# Reading a nanobody interface on a Vibrionaceae antitoxin

The nanobody covers a patch of helices and loops, mixing hydrophobic and charged side chains, on an antitoxin Xre/MbcA/ParS-like toxin-binding domain-containing protein from Vibrionaceae.

Target sequence: MKIAHIDKEVREKLLELFADEQISEEWITTPKVIFNGLSPLEVLASEQGKTKVLDAIQRITYGDFS

Starting nanobody: EVQLLESGGGEVQPGGSLRLSCAASGFTTPIYAMSWYRQAPGKQREWVSVIMGSGGIHYAESVKGRFTISRDNAKNTLYLQMSSLRAEDTAVYYCAKYTFSDLESSFYWGQGTLVTVKP

Structure prediction before any mutation:
């Protein structure tokens, strides 16, 4: 899955964080415990998915990990 | 083995300066986001600053204008230049790196370096 085809705001935040398309693609397709075993890409398909994914990225940036 | 090693802490007078370093080794992935945190005695660990993969930089409001984060990617080393130090900056300073795997995301932490600002 190419990140060029996902939500523009999410794509921009991932590239700011990682500065690498391949790493960003790996992150968005990797299942995560914070999403109960779903990947961020799967979460993005839901109505509130964009907000949840952006929040996860913000928590990585500012270290608000719980 | 994965290791983050902070150095550069010490005792300094108010208004003084210190430069902290964090050497990263053993990582199989590139350094993306690296951060500084600090923990004063009896307090929760607090975020200080981050430098992202893009080079984007953010600071906690309490340190803006006094601290500068930087990175040398060739050396896998993160720096924190601290100036105009105050008693409130006394803490153990930790560097951290974000990484992830198939099912887990985590920050790797160093052991910390102590900064003491004394009269």
């Amino acid at each position: 899955m190419k990140i060029a085809h996902i939500d523009k705001e999410v794509r921009e935040k991932l590239l700011e964080l990682f500065a690498d398309e391949q790493i960003s693609e790996e992150w968005i397709t990797t299942p995560k415990v914070i999403f109960n075993g779903l990947s961020p890409l799967e979460v993005l398909a839901s109505e509130q998915g964009k907000t949840k994914v952006l929040d996860a990225i913000q928590r990585i940036t500012y270290g608000d990990f719980s | 083995e994965v290791q983050l090693l902070e150095s550069g802490g010490g005792e300094v007078q108010p208004g003084g300066s210190l430069r902290l370093s964090c050497a990263a080794s053993g990582f199989t992935t590139p350094i993306y986001a690296m951060s500084w945190y600090r923990q004063a005695p009896g307090k929760q660990r607090e975020w200080v600053s981050v430098i992202m993969g893009s080079g984007g930089i953010h600071y906690a409001e309490s340190v803006k204008g006094r601290f500068t984060i930087s990175r040398d990617n060739a050396k896998n080393t993160l720096y924190l230049q601290m100036s105009s130090l105050r008693a409130e900056d006394t803490a153990v300073y930790y560097c951290a790196k974000y990484t992830f795997s198939d099912l887990e995301s985590s920050f790797y932490w160093g052991q910390g370096t102590l900064v003491t600002v004394k009269p």

All structures and outcomes here come from computation, not from experiment. Numbering runs sequentially along each chain, with no antibody scheme. Target residues are labelled as such, and all others belong to the binder.

## CDR3 and the hydrophobic patch

True or false: Y98L+F100Y+S106G, all in CDR3, would cost the starting design some binding.

Prediction: True; binding is expected to fall, and the variant cannot be placed reliably. Originally, Y98 and F100 both lie against target F18 and W27, while S106 has no lasting contact. Disturbing the aromatic pair is a plausible cause, though the mutations are not separated.

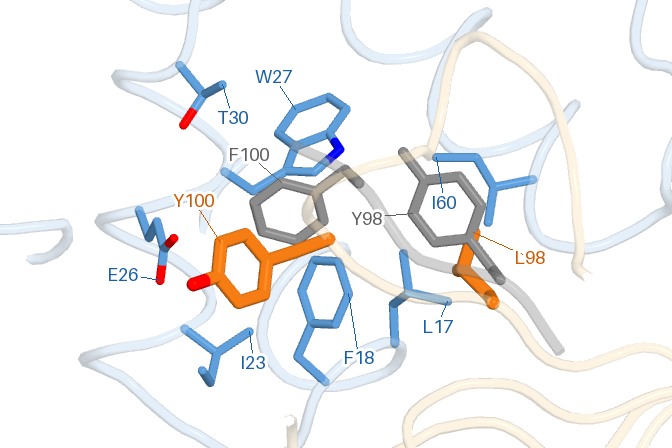
F100Y and Y98L, overlaid on the earlier pose near target F18 and W27, with old side chains gray, new ones orange and target residues blue. In every panel, a dashed line is a polar contact in that particular model; the text goes by what most predictions agree on, which may be fewer bonds.

What happens to binding in the CDR3 variant S101K+D102N+F107M?

Prediction: It likely stays put. Positions 101 and 102 give up only glancing contact with target T30. M107 loses target I60 but still meets target F65, so the lost contacts appear dispensable.

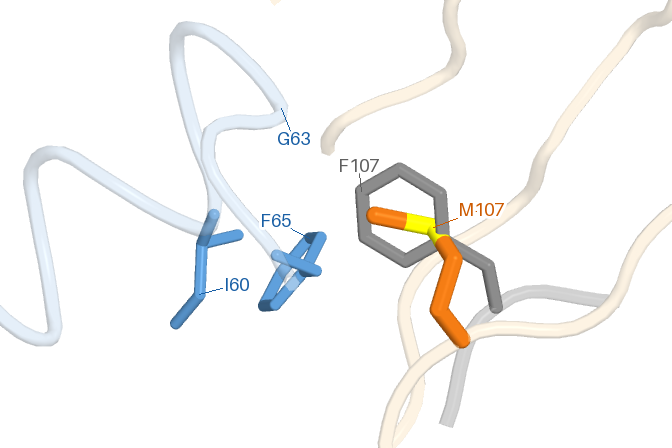
F107M beside target I60, G63 and F65.

Is the F100M variant the better binder?

Prediction: No, it is predicted to be comparable. Methionine keeps the ring's contacts with target F18, I23, E26 and W27, loses target T30, and hydrogen-bonds through its backbone to target K32. A flexible hydrophobic chain can apparently stand in for the ring.

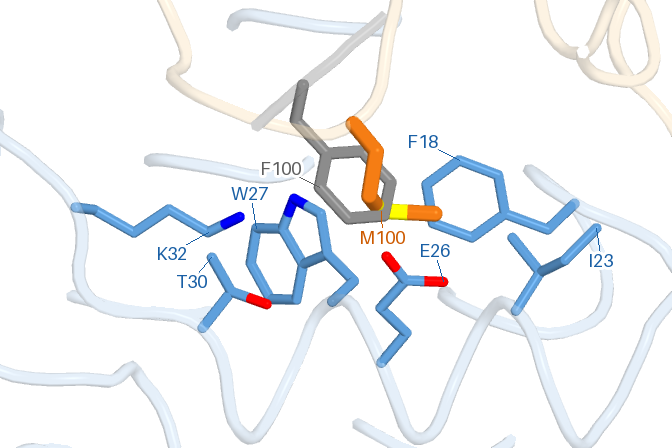
F100M among target F18, I23, E26 and W27.

Should S35D+V50Y+F100N, spanning all three CDRs, bind worse than the best design so far?

Prediction: Yes, it should bind far worse, and no dependable pose emerges. Asparagine puts a polar group where F100 covers a largely hydrophobic patch. S35 has no regular contact and V50 only grazes target T61, but added charge and bulk there could also contribute.

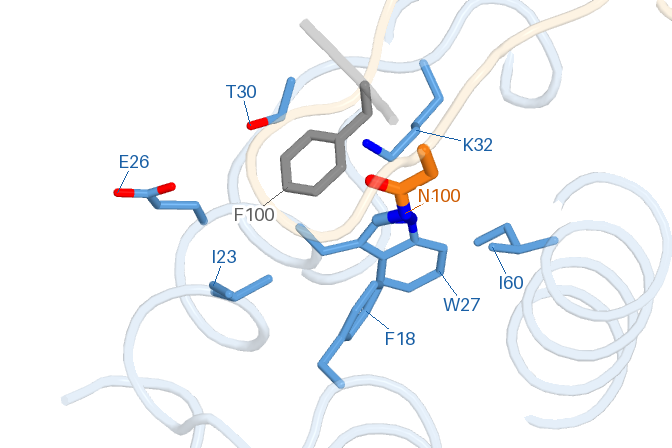
F100N with target F18, I23 and W27.

## The CDR2 backbone and the CDR3 flank

True or false: G53V in CDR2 would weaken binding.

Prediction: True, with a large predicted loss and no trustworthy pose. G53 forms a backbone-to-backbone hydrogen bond with target L17. Branched valine may crowd this close approach or disfavor the backbone shape it needs.

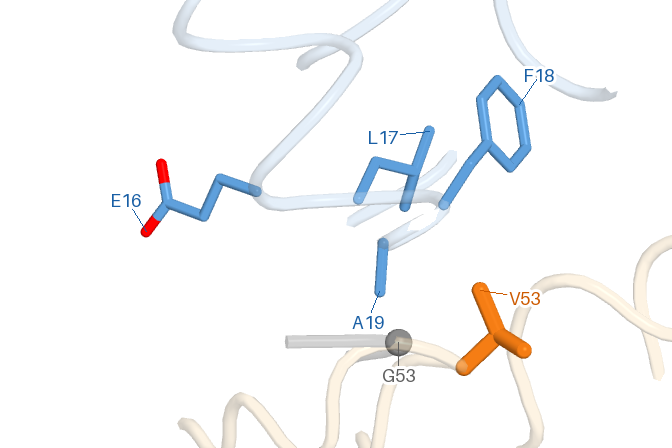
G53V near target E16, L17, F18 and A19.

What happens to binding with S105D in CDR3?

Prediction: It likely rises sharply. Serine only brushes target K32, whereas aspartate forms a salt bridge with it and also rests against target F65. L103 gains a backbone hydrogen bond to target P31. Charge pairing probably drives the gain, and this variant is carried forward as the best design so far.

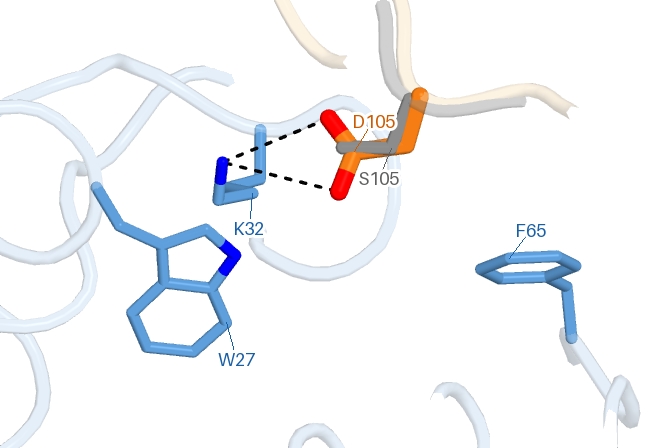
S105D with target W27, K32 and F65.

Is a D105Q variant of this new design the better binder?

Prediction: No, it is predicted to be far worse. Neutral glutamine loses the salt bridge and holds no lasting contact, while F100 loses touch with target T30. Polarity alone seems a poor substitute for the negative charge.

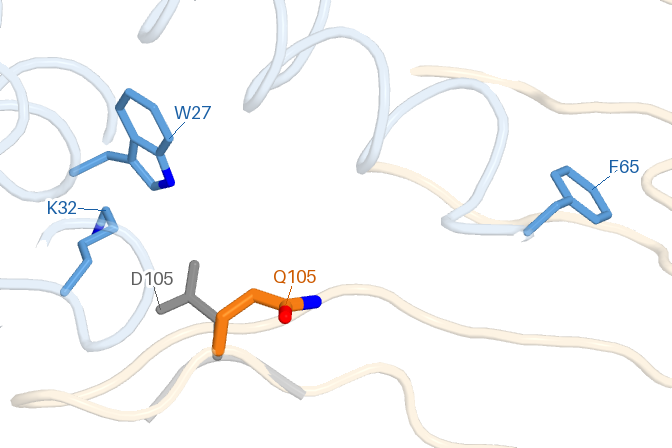
D105Q with target W27, K32 and F65.

## The aromatic side chains and their neighbors

Should F100I bind worse than the best design so far?

Prediction: Yes, it should. Isoleucine keeps target F18, E26 and W27 but misses target I23 and T30, and L103 loses its backbone bond to target P31 and its contact with target K32. Since methionine is tolerated and reaches target I23, reach may matter more than aromaticity.

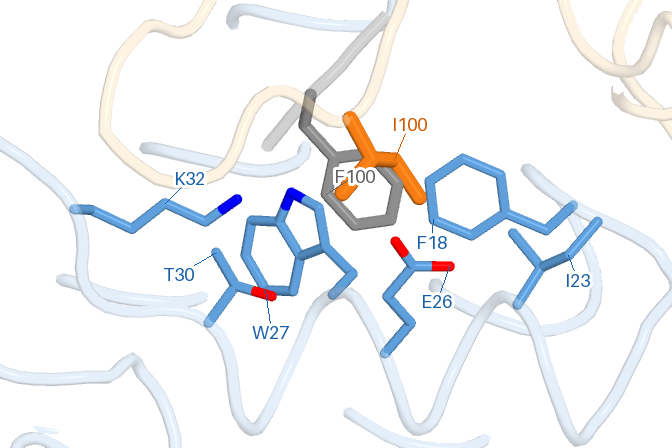
F100I among target F18, I23, W27 and T30.

True or false: Y98T would cost the binder some binding.

Prediction: True; the computed loss is large, and the pose becomes uncertain. Y98 contacts target F18, W27, I60 and F65 and hydrogen-bonds to that tryptophan. Threonine also has a hydroxyl but is probably too short for either job.

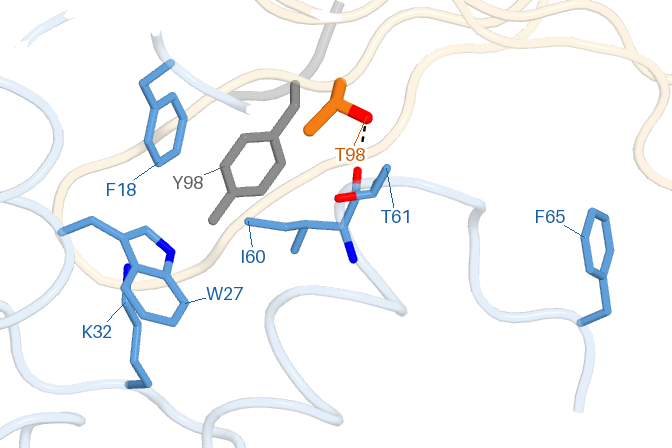
Y98T with target F18, W27, I60 and F65.

What happens to binding with Y32L+S54Y+H58Y, in CDR1 and CDR2?

Prediction: It likely drops steeply. Position 32 keeps target I23 but loses target F18, and position 54 loses its hydrogen bonds to target E16. Position 58 trades packing against target Y62 for a faint touch on target E16. Any of these losses could contribute.

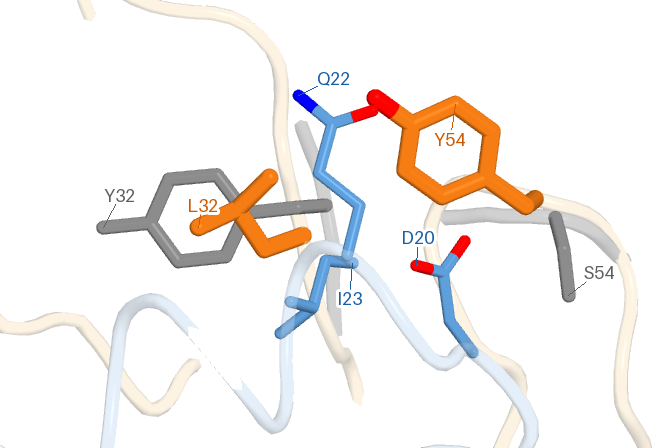
S54Y and Y32L near target D20, Q22 and I23, with the old binder overlaid on the new pose.

Is the F107A variant the better binder?

Prediction: No, it is predicted to be about equal. Alanine still contacts target F65, and framework Y37 now meets that residue too. A large side chain seems unnecessary at position 107.

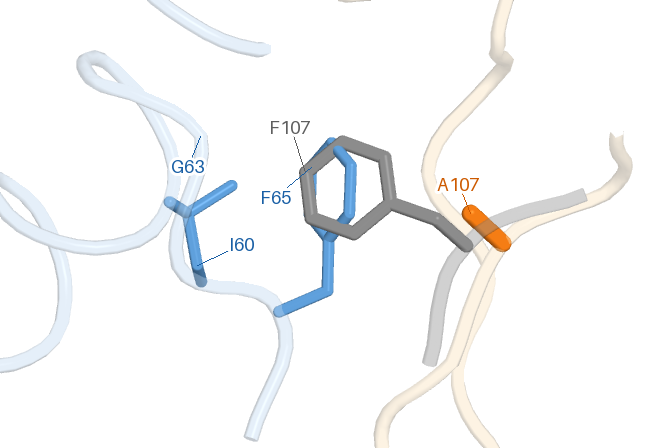
F107A beside target I60, G63 and F65.

Should Y32N+G53R+Y98F bind worse than the best design so far?

Prediction: Yes, it should bind far worse. R53 keeps the backbone bond to target L17 and adds contacts, including a salt bridge with target D20. However, N32 loses target I23, and F98 lacks the hydroxyl that bonds to target W27, which now pairs with D105. The additions apparently fail to compensate, though no single mutation can be blamed.

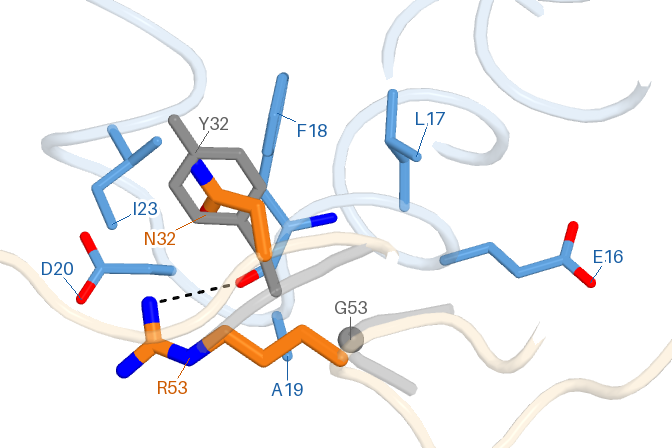
G53R and Y32N near target L17, F18, D20 and I23.

## Along the CDR3 loop

True or false: D105W would weaken binding.

Prediction: True, modelled binding falls. The salt bridge to target K32 disappears, and tryptophan settles on the patch normally covered by F100, which loses target F18, I23 and W27. The two rings seem to compete for one surface.

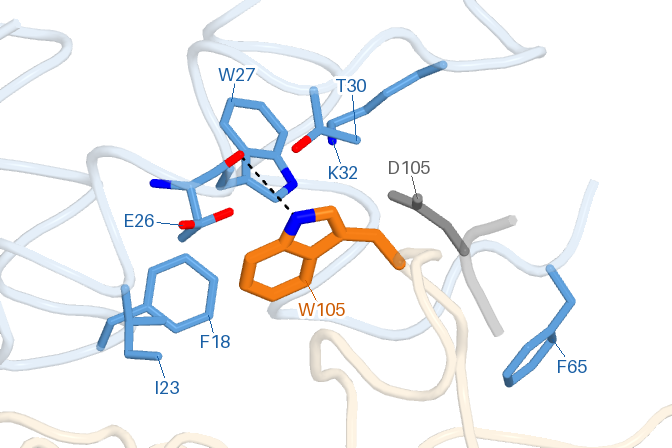
D105W with target F18, I23, W27 and K32.

What happens to binding with S54V+D102G+D105Q?

Prediction: It likely falls a long way, leaving no reliable pose. Beforehand, S54 bonds to target E16, D102 skims target T30 and P31, and D105 pairs with target K32. D105Q alone gives a large predicted loss, so the other two need not be harmful.

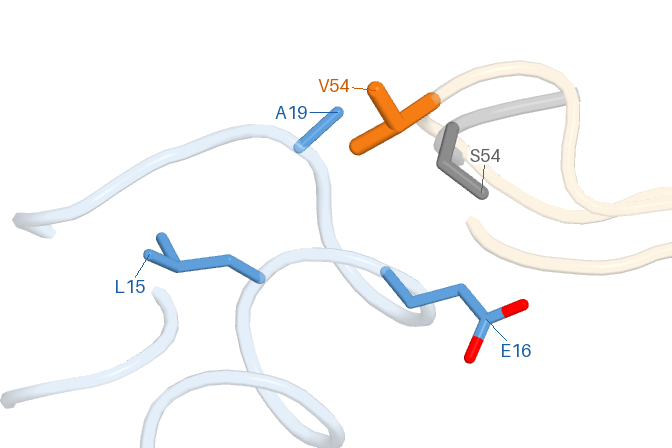
S54V near target L15, E16 and A19.

Is the S101E variant the better binder?

Prediction: No, it is predicted to be worse. Serine's light contacts with target T30 and P31 vanish, as do the hydrogen bonds from Y37 to target G63 and from L103 to target P31. The loop may shift, but the contacts at position 101 do not explain why.

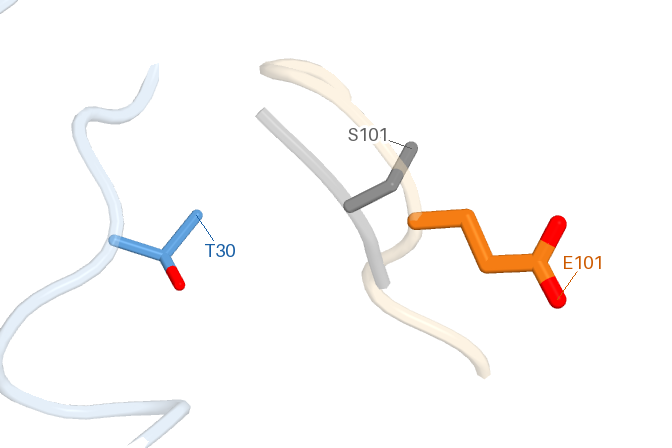
S101E beside target T30.

Should Y98W bind worse than the best design so far?

Prediction: Yes, it should. Tryptophan gains target L17 but loses target F65 and the tyrosine's hydrogen bond to target W27. Despite new bonds elsewhere, F100 loses target I23 and L103 loses target P31, suggesting that the larger ring unsettles CDR3.

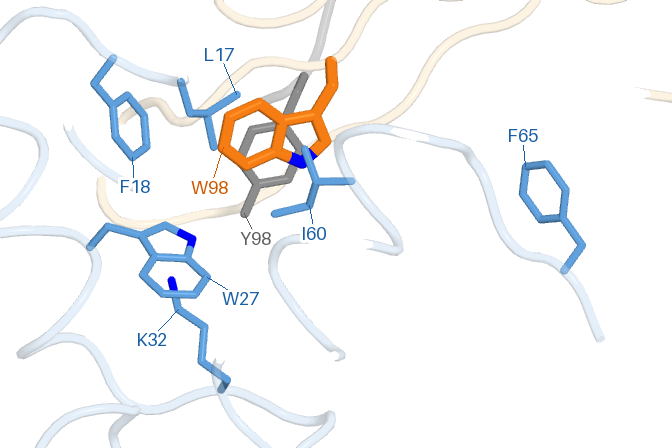
Y98W among target L17, F18, W27 and I60.

True or false: L103Y would cost the binder some binding.

Prediction: False; binding is expected to hold. Tyrosine keeps the backbone bond and packing with target P31 while exchanging target K32 for target G37. The side chain's identity seems to matter little here.

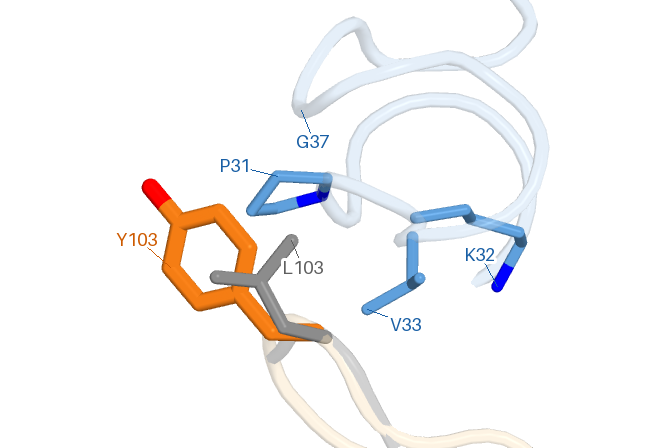
L103Y with target P31, K32, V33 and G37.

## CDR2 and the surrounding loops

What happens to binding with Y32I+S54P+S101I?

Prediction: It likely drops greatly, and the binder's placement becomes unclear. The mutations remove the Y32 ring from target F18 and I23 and alter the lightly engaged S101. Proline also restricts the backbone and removes its amide hydrogen where S54 bonds to target E16, a plausible but unisolated cause.

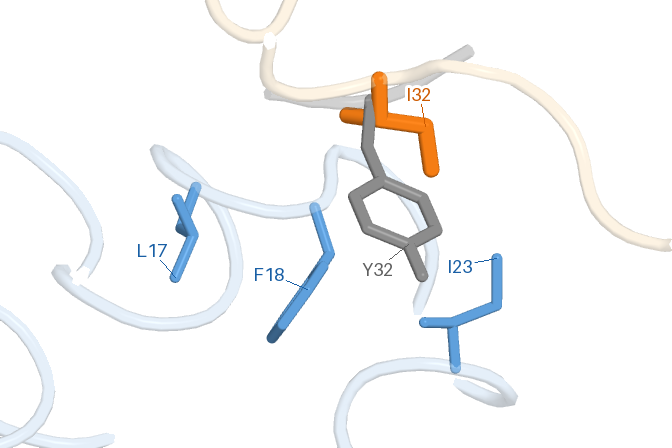
Y32I near target L17, F18 and I23.

Is M52L+G56S+L103G, in CDR2 and CDR3, the better binder?

Prediction: Yes, it is predicted to be far better, and all three mutations are kept. L52 retains methionine's contacts with target E16, L17 and T61. Where glycine had no regular contact, S56 hydrogen-bonds to target E16, as H58 now does too. G103 trades target P31 and K32 for a backbone bond to target E26. The new bonds may outweigh some packing lost by Y98, F100 and D105, but the credit belongs to the combination.

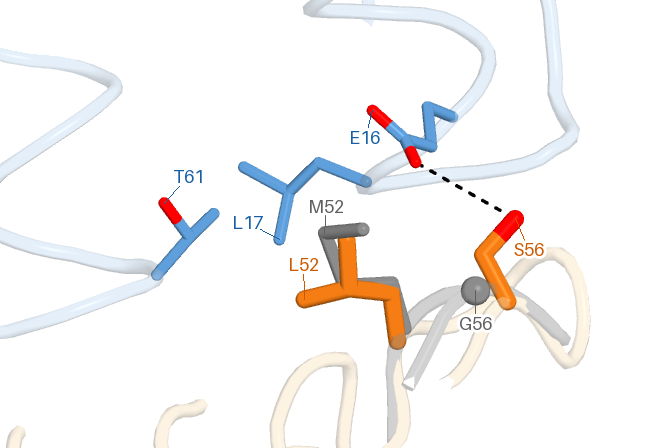
M52L and G56S beside target E16, L17 and T61.

## The whole interface

The best design overall carries M52L+G56S+L103G+D at position 105 (S105D) and is predicted to bind far better than the start.

Final nanobody: EVQLLESGGGEVQPGGSLRLSCAASGFTTPIYAMSWYRQAPGKQREWVSVILGSGSIHYAESVKGRFTISRDNAKNTLYLQMSSLRAEDTAVYYCAKYTFSDGEDSFYWGQGTLVTVKP

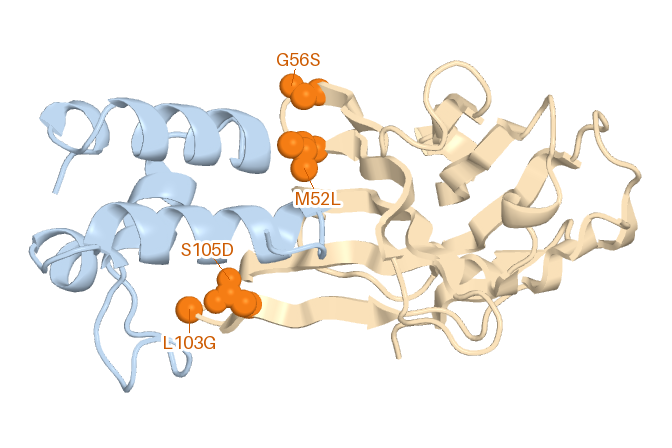
The final complex, with the target pale blue, the binder pale orange and side chains that differ from the start as orange spheres.

The predictions favor a hydrophobic center over target F18, I23 and W27. Position 98 does best with tyrosine, which both packs and hydrogen-bonds, and position 100 suits a hydrophobic side chain with reach, such as phenylalanine or methionine. Y32 adds to this cover, while framework Y37 and W47 meet target Y62, although none of these three is tested alone.

Around that center, the predictions favor aspartate at 105 facing target K32, and glycine at 53 against the backbone of target L17. S54, S56 and H58 supply hydrogen bonds to target E16, with support only from combined mutations. Positions 103 and 107 tolerate varied side chains.

The changes predicted to be worth avoiding are shrinking or enlarging Y98, isoleucine at 100, valine at 53, glutamate at 101 and removing the negative charge at 105.